The starting design is a 74-residue minibinder whose two helices lie against a largely helical face of its target, a DUF4142 domain-containing protein from Pseudomonadota. Every structure here is a computed model, and every binding outcome is a prediction drawn from those models, not a measurement.

Target sequence: MTIKLTTAAAAIALLFSTGGALGNDKPTDPQIAHIAYTAGVLDVEAAKQAIATSKNKTVVEFAESMLRDHESVNKQALDLVKKLNVTPEDNDTSKSLSQAAEAKRQELAKLKGGEFDKAYIEHEVAYHKQVNGALETLLIPSAQNAELKSLLETGLKLFQGHQQHAEHVAAALK

Starting binder sequence: QTFLERLRRMFDRMWEELFRDVRRRLDELRERGDDDPEAAMRIFREYDREIRQLFAEYHDALERYAWEEAFGGR

On the binder's first helix, W15 rests against target L67 and R68, and F19 against target I51, E64 and L67. Binder D12 and R23 form salt bridges with target R68 and E64, while binder R30 hydrogen-bonds to the target backbone at I51 and S54.

On the second helix, A40, M41 and F44 cover the target patch of K48, I51 and A52, and binder D48 pairs with target K48. Further along, binder I51, F55 and H59 follow the target from R68 to Q76. Binder D48 and E63 sit near like charges, target E71 and D79 respectively.

Each round makes substitutions in the template, the best design so far, and is compared with it.

## Round 1: F19N+F55Y

Does F19N+F55Y leave the binder holding the target better or worse than the template does? Far worse, by prediction. No reliable pose emerges, so only the old contacts can guide us. Asparagine replaces a ring lying against target I51, E64 and L67 with a small polar group. Tyrosine adds a hydroxyl where F55 meets target R68, E71, S72 and K75. Either could be costly, and this round cannot separate them.

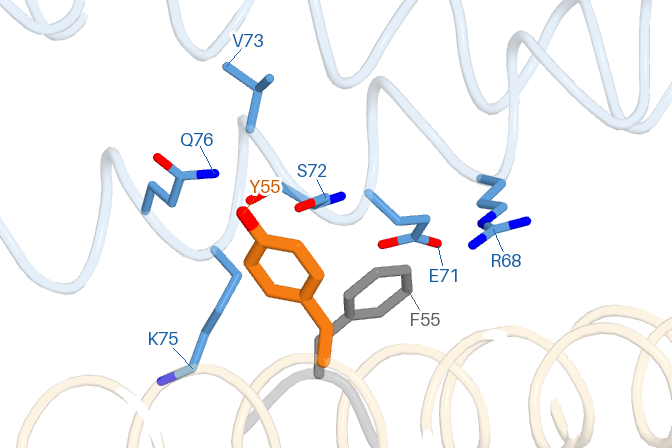
F55Y laid onto the template's pose near target R68, E71, S72 and K75, with the old side chain gray, the new one orange and target residues blue. The close-ups each come from a single predicted structure, whose polar contacts are dashed; only those that persist from model to model count as bonds in the text.

## Round 2: W15Y+R23A

What binding outcome is expected for W15Y+R23A? Likely much impaired, with no dependable placement on the target. Tyrosine offers less surface than tryptophan to target L67 and R68, and alanine cannot keep the salt bridge to target E64. Both losses are plausible causes, though their shares are unknown.

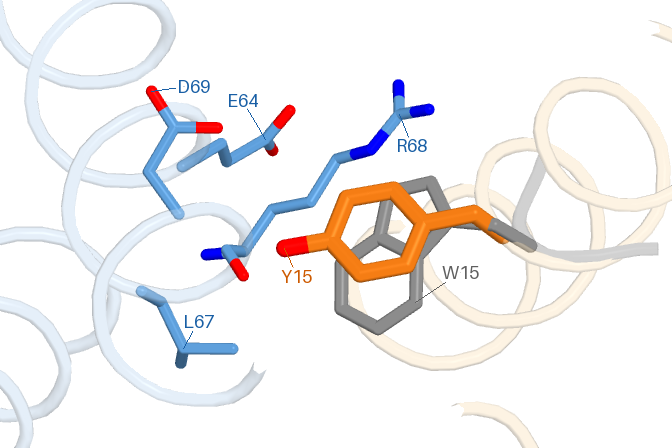
W15Y laid onto the template's pose, beside target E64, L67 and R68.

## Round 3: F11Y+L26V

Is F11Y+L26V bad news for binding? Yes, predicted binding suffers badly, and the model finds no convincing pose. Binder F11 only grazes target R68, and L26 only grazes target I51, so the contacts do not explain so large a drop. The added hydroxyl or the shorter valine, a poorer helix former, might disturb the binder's own fold.

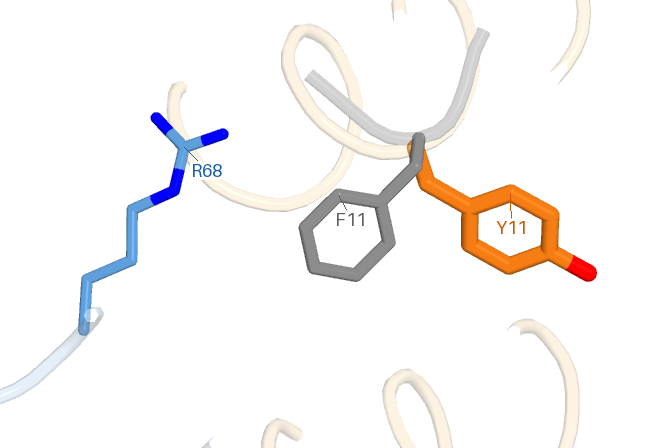
F11Y laid onto the template's pose, next to target R68.

## Round 4: F19R

How would you describe the predicted impact of F19R? Strongly negative, most likely, and no trustworthy pose remains. Arginine might seem a good partner for target E64, but F19 also lies against the hydrocarbon side chains of target I51 and L67. Burying a charge there is probably too expensive.

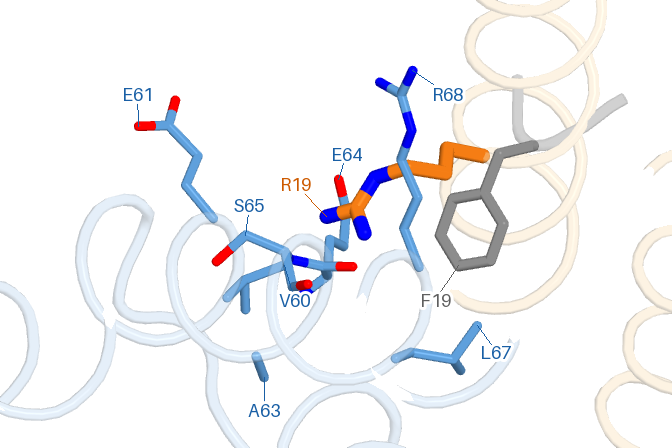
F19R laid onto the template's pose, near target E64, L67 and R68.

## Round 5: R30Q+F44Q

Is the R30Q+F44Q variant a stronger binder than the template, or a weaker one? A weaker one in the model, which also places it differently. Binder R30's hydrogen bonds to the target backbone are gone, as is F44's packing against target K48 and I51. Instead, Q44 rests on and hydrogen-bonds to target H165, while Q30 brushes target H168 and A171. These contacts apparently do not replace the old ones, but neither substitution can be blamed alone. The starting design remains the template.

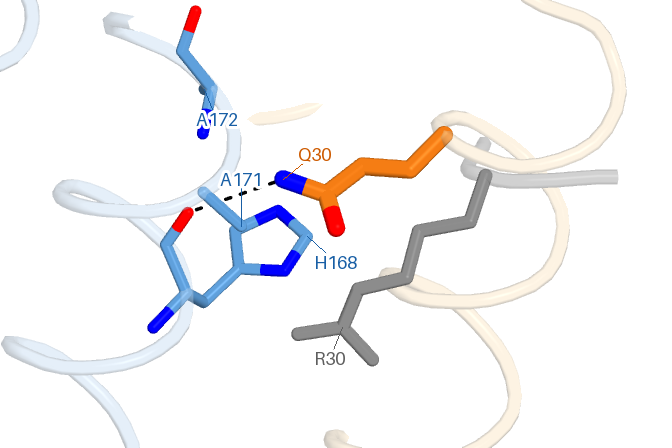
R30Q with the old binder laid onto the new pose, near target H168, A171 and A172.

## Round 6: F44L

With F44L, does the binder grip the target more or less tightly than the template does? More tightly, the model predicts. Leucine keeps the contacts with target K48 and I51 and also reaches A52. Elsewhere, binder D35 gains a salt bridge with target K55, M41 meets target Q49, and binder D48 no longer sits close to the like charge of target E71. A smaller side chain that is still hydrophobic seems to let the helix settle more comfortably. F44L enters the template.

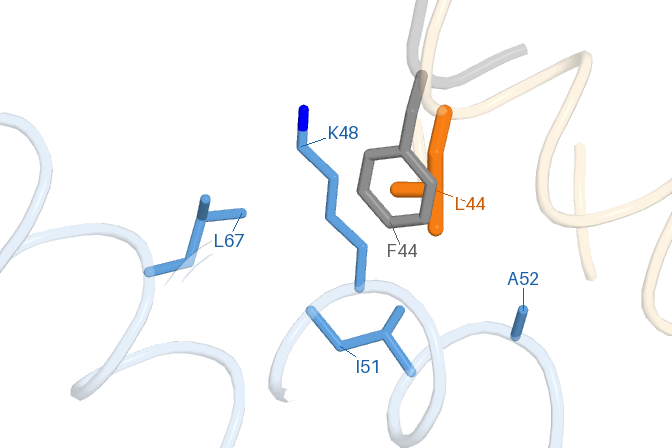
F44L among target K48, I51, A52 and L67.

## Round 7: Y47W

What should we expect of Y47W relative to the new template? Binding is likely much impaired, and the pose becomes uncertain. Binder Y47 has no steady contact with the target, so no lost contact explains this. The larger tryptophan may crowd the binder's core or neighboring interface residues.

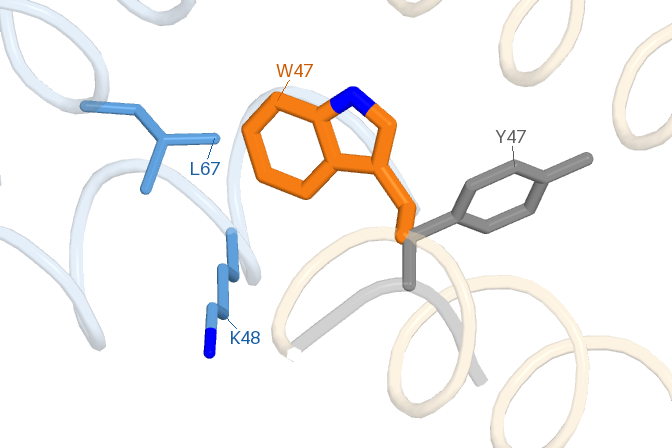
Y47W laid onto the template's pose, with target K48 and L67.

## Round 8: Y47W+E63D

Does Y47W+E63D spell trouble for binding? Yes, predicted binding falls steeply, again without a reliable pose. Neither binder position holds a steady target contact in this template. Aspartate shortens the side chain at 63 and keeps its charge. Since Y47W does this much damage alone, we learn only that E63D does not rescue it.

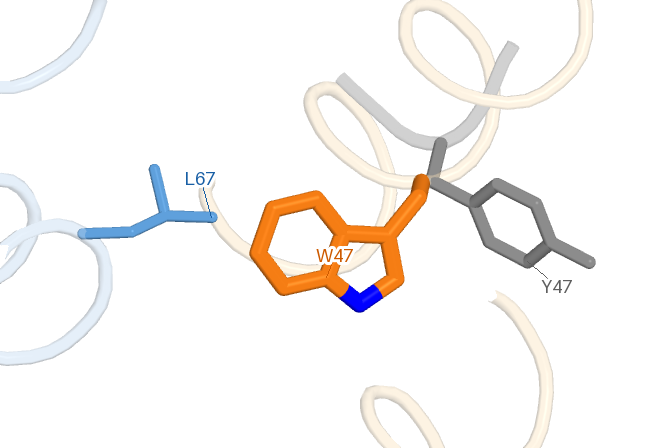
Y47W laid onto the template's pose, with target L67.

## Round 9: L26I+H59Q

What impact does L26I+H59Q have on modeled binding? Positive, most likely. Binder I26 grazes target I51 just as leucine did. In the template, H59 hydrogen-bonds to target S72 and lies against K75 and Q76, whereas Q59 only lightly touches K75, Q76 and D79.

The gains appear elsewhere. Binder R30 moves its backbone hydrogen bond from target I51 to S54 and leans on K55, and binder P37 meets target T53. Meanwhile, binder F19 loses target I51 and M41 loses target Q49. A small reseating may account for the improvement, but neither substitution can take the credit alone. Both are carried forward.

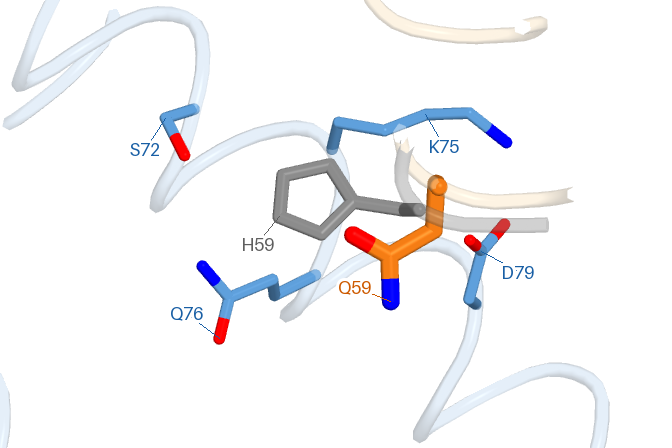
H59Q beside target S72, K75, Q76 and D79.

## Round 10: F19N

Which better describes the F19N variant, a stronger binder or a weaker one? A far weaker one, by prediction, with no settled pose. Binder F19 now lies against target E64 and L67, and a short polar amide probably cannot stand in for that nonpolar surface. F19N could therefore have been enough to cause the drop in round 1, which leaves the effect of F55Y unknown.

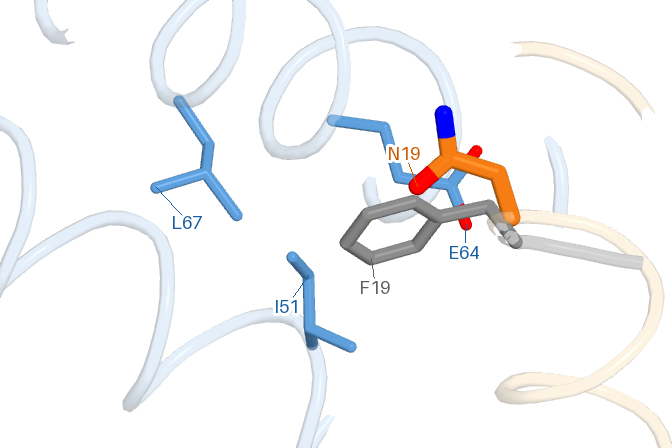
F19N laid onto the template's pose, near target I51, E64 and L67.

## Round 11: R23H

Does the R23H variant hold the target better or worse than the template does? Far worse, the model suggests, and it cannot place the binder with confidence. Histidine is shorter than arginine and mostly uncharged at neutral pH, so it is a poor substitute in the salt bridge with target E64. Together with round 2, this points to a need for a long, positive side chain here.

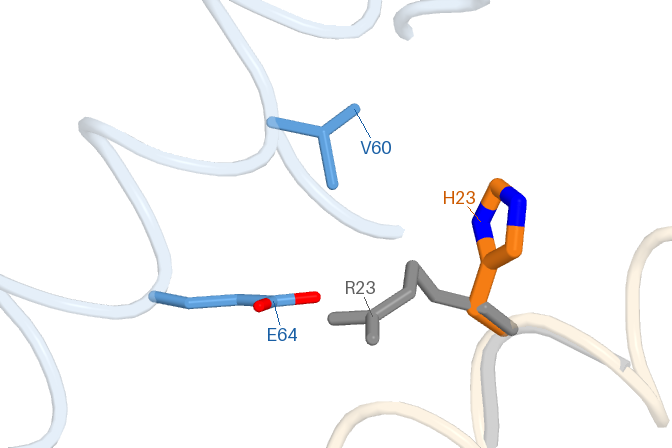
R23H laid onto the template's pose, near target V60 and E64.

## Round 12: F19L

What is the expected outcome of F19L? Likely improved binding relative to the template. Leucine stays against target E64 and gives up L67. Binder D12 recovers its salt bridge with target R68, which had lapsed since the starting design, and M41 regains target Q49. Set beside asparagine and arginine, leucine suggests that position 19 needs hydrophobic character but no ring, and less bulk may help its neighbors seat. F19L joins the template.

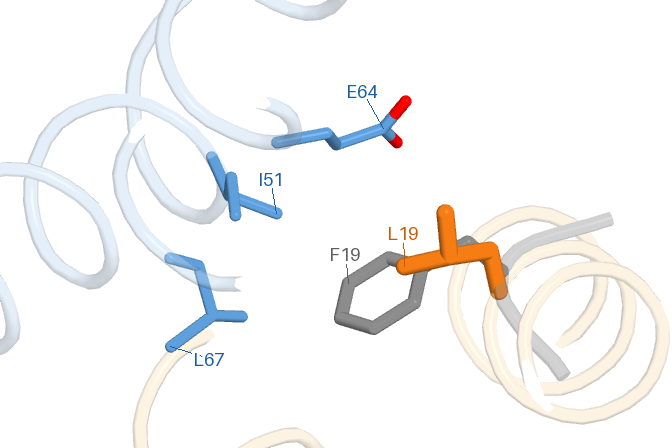
F19L beside target I51, E64 and L67.

## Round 13: M41N

Is M41N bad news for binding? Yes, a large loss is predicted, and no credible pose is found. Binder M41 lies along target K48 and Q49, whose side chains offer hydrocarbon stretches beneath their polar tips. Flexible, nonpolar methionine suits that surface, while asparagine is probably too short and too polar.

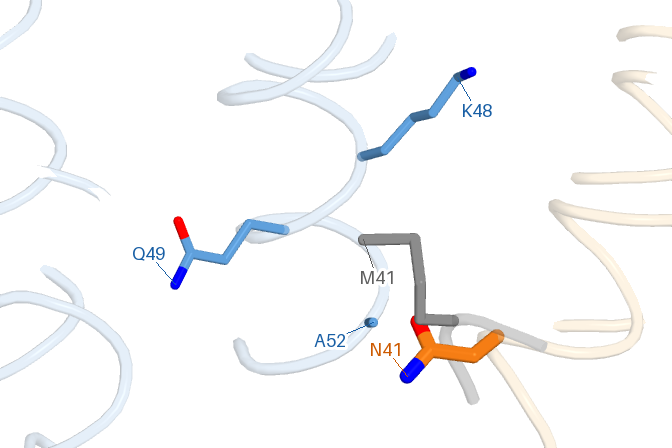
M41N laid onto the template's pose, near target K48, Q49 and A52.

## Round 14: M41Q

How would you describe the computed effect of M41Q? Negative, most likely, though milder than that of M41N. Glutamine rests against target A52 and gives up methionine's contacts with K48 and Q49. Its extra length over asparagine may preserve some packing, but an amide still seems a poor replacement for methionine's nonpolar end.

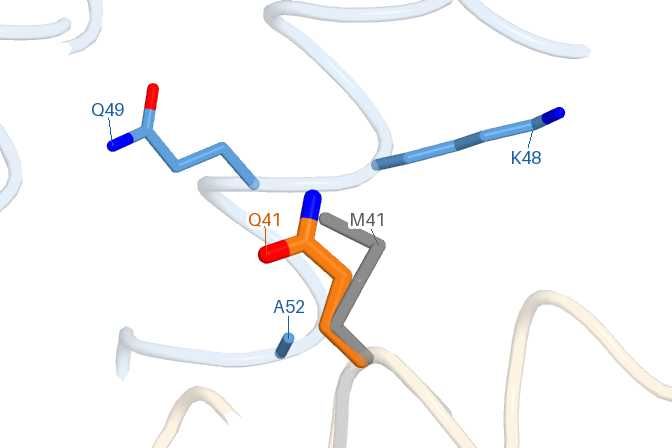
M41Q near target K48, Q49 and A52.

## Round 15: F55R

Does F55R give a stronger binder or a weaker one? A much weaker one, by prediction. The phenylalanine ring spreads across target R68, E71 and S72. Arginine trades that packing for a salt bridge with E71, and the pose shifts. Binder W15 picks up target E71 but loses L67, L19 leaves target E64, and the bridge from binder D12 to target R68 breaks. The new charge pair apparently cannot repay this disruption.

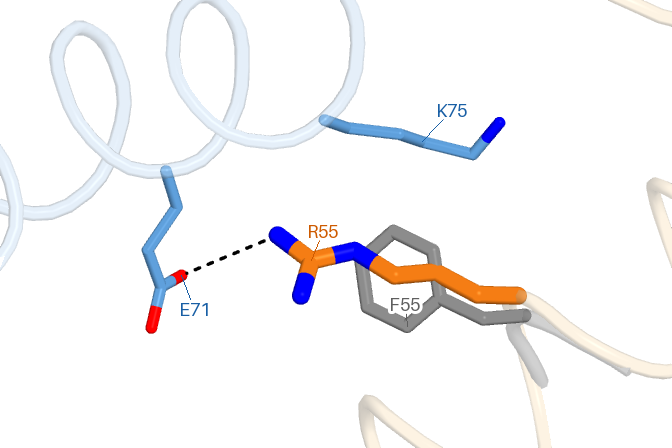
F55R with the old binder laid onto the new pose, near target E71 and K75.

## What the target asks of a binder

The best design is the template from round 12, carrying F19L+L26I+F44L+H59Q. It is predicted to bind far better than the starting design, and its interface is modeled with confidence.

Final binder sequence: QTFLERLRRMFDRMWEELLRDVRRRIDELRERGDDDPEAAMRILREYDREIRQLFAEYQDALERYAWEEAFGGR

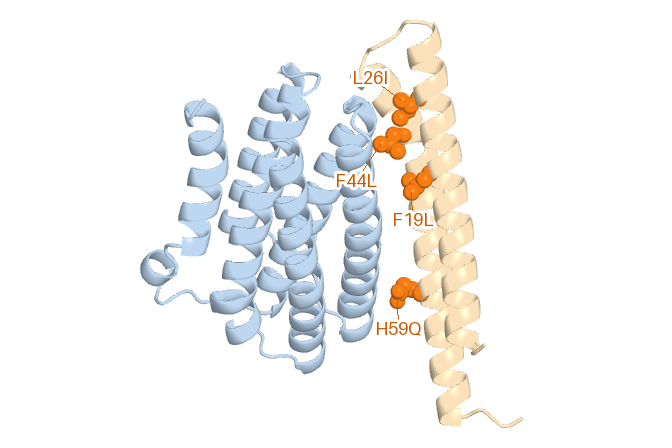
The final complex, with the target pale blue, the binder pale orange and the side chains that differ from the start as orange spheres.

The predictions favor hydrophobic side chains of well-matched size, even against charged target residues. Leucine is preferred to phenylalanine at binder 19, against target E64, and at 44, against target K48 and I51. Methionine suits 41, along target K48 and Q49, and phenylalanine suits 55, across target R68, E71 and S72. W15 covers target L67 and R68, although it was never changed alone.

Charge pairs surround this packing. Binder R23 with target E64 has the most direct support, joined in the model by binder D12, D35 and D48 with target R68, K55 and K48 respectively. Binder R30 finishes hydrogen-bonded to the backbone of target A52, and I26 and Q59 are favored only as a pair.

The predictions argue against asparagine or arginine at binder 19, amides at 41, histidine at 23 and trading the ring at 55 for a salt bridge. They also warn against tryptophan at 47 and against F11Y+L26V, even though those positions made little or no target contact when changed.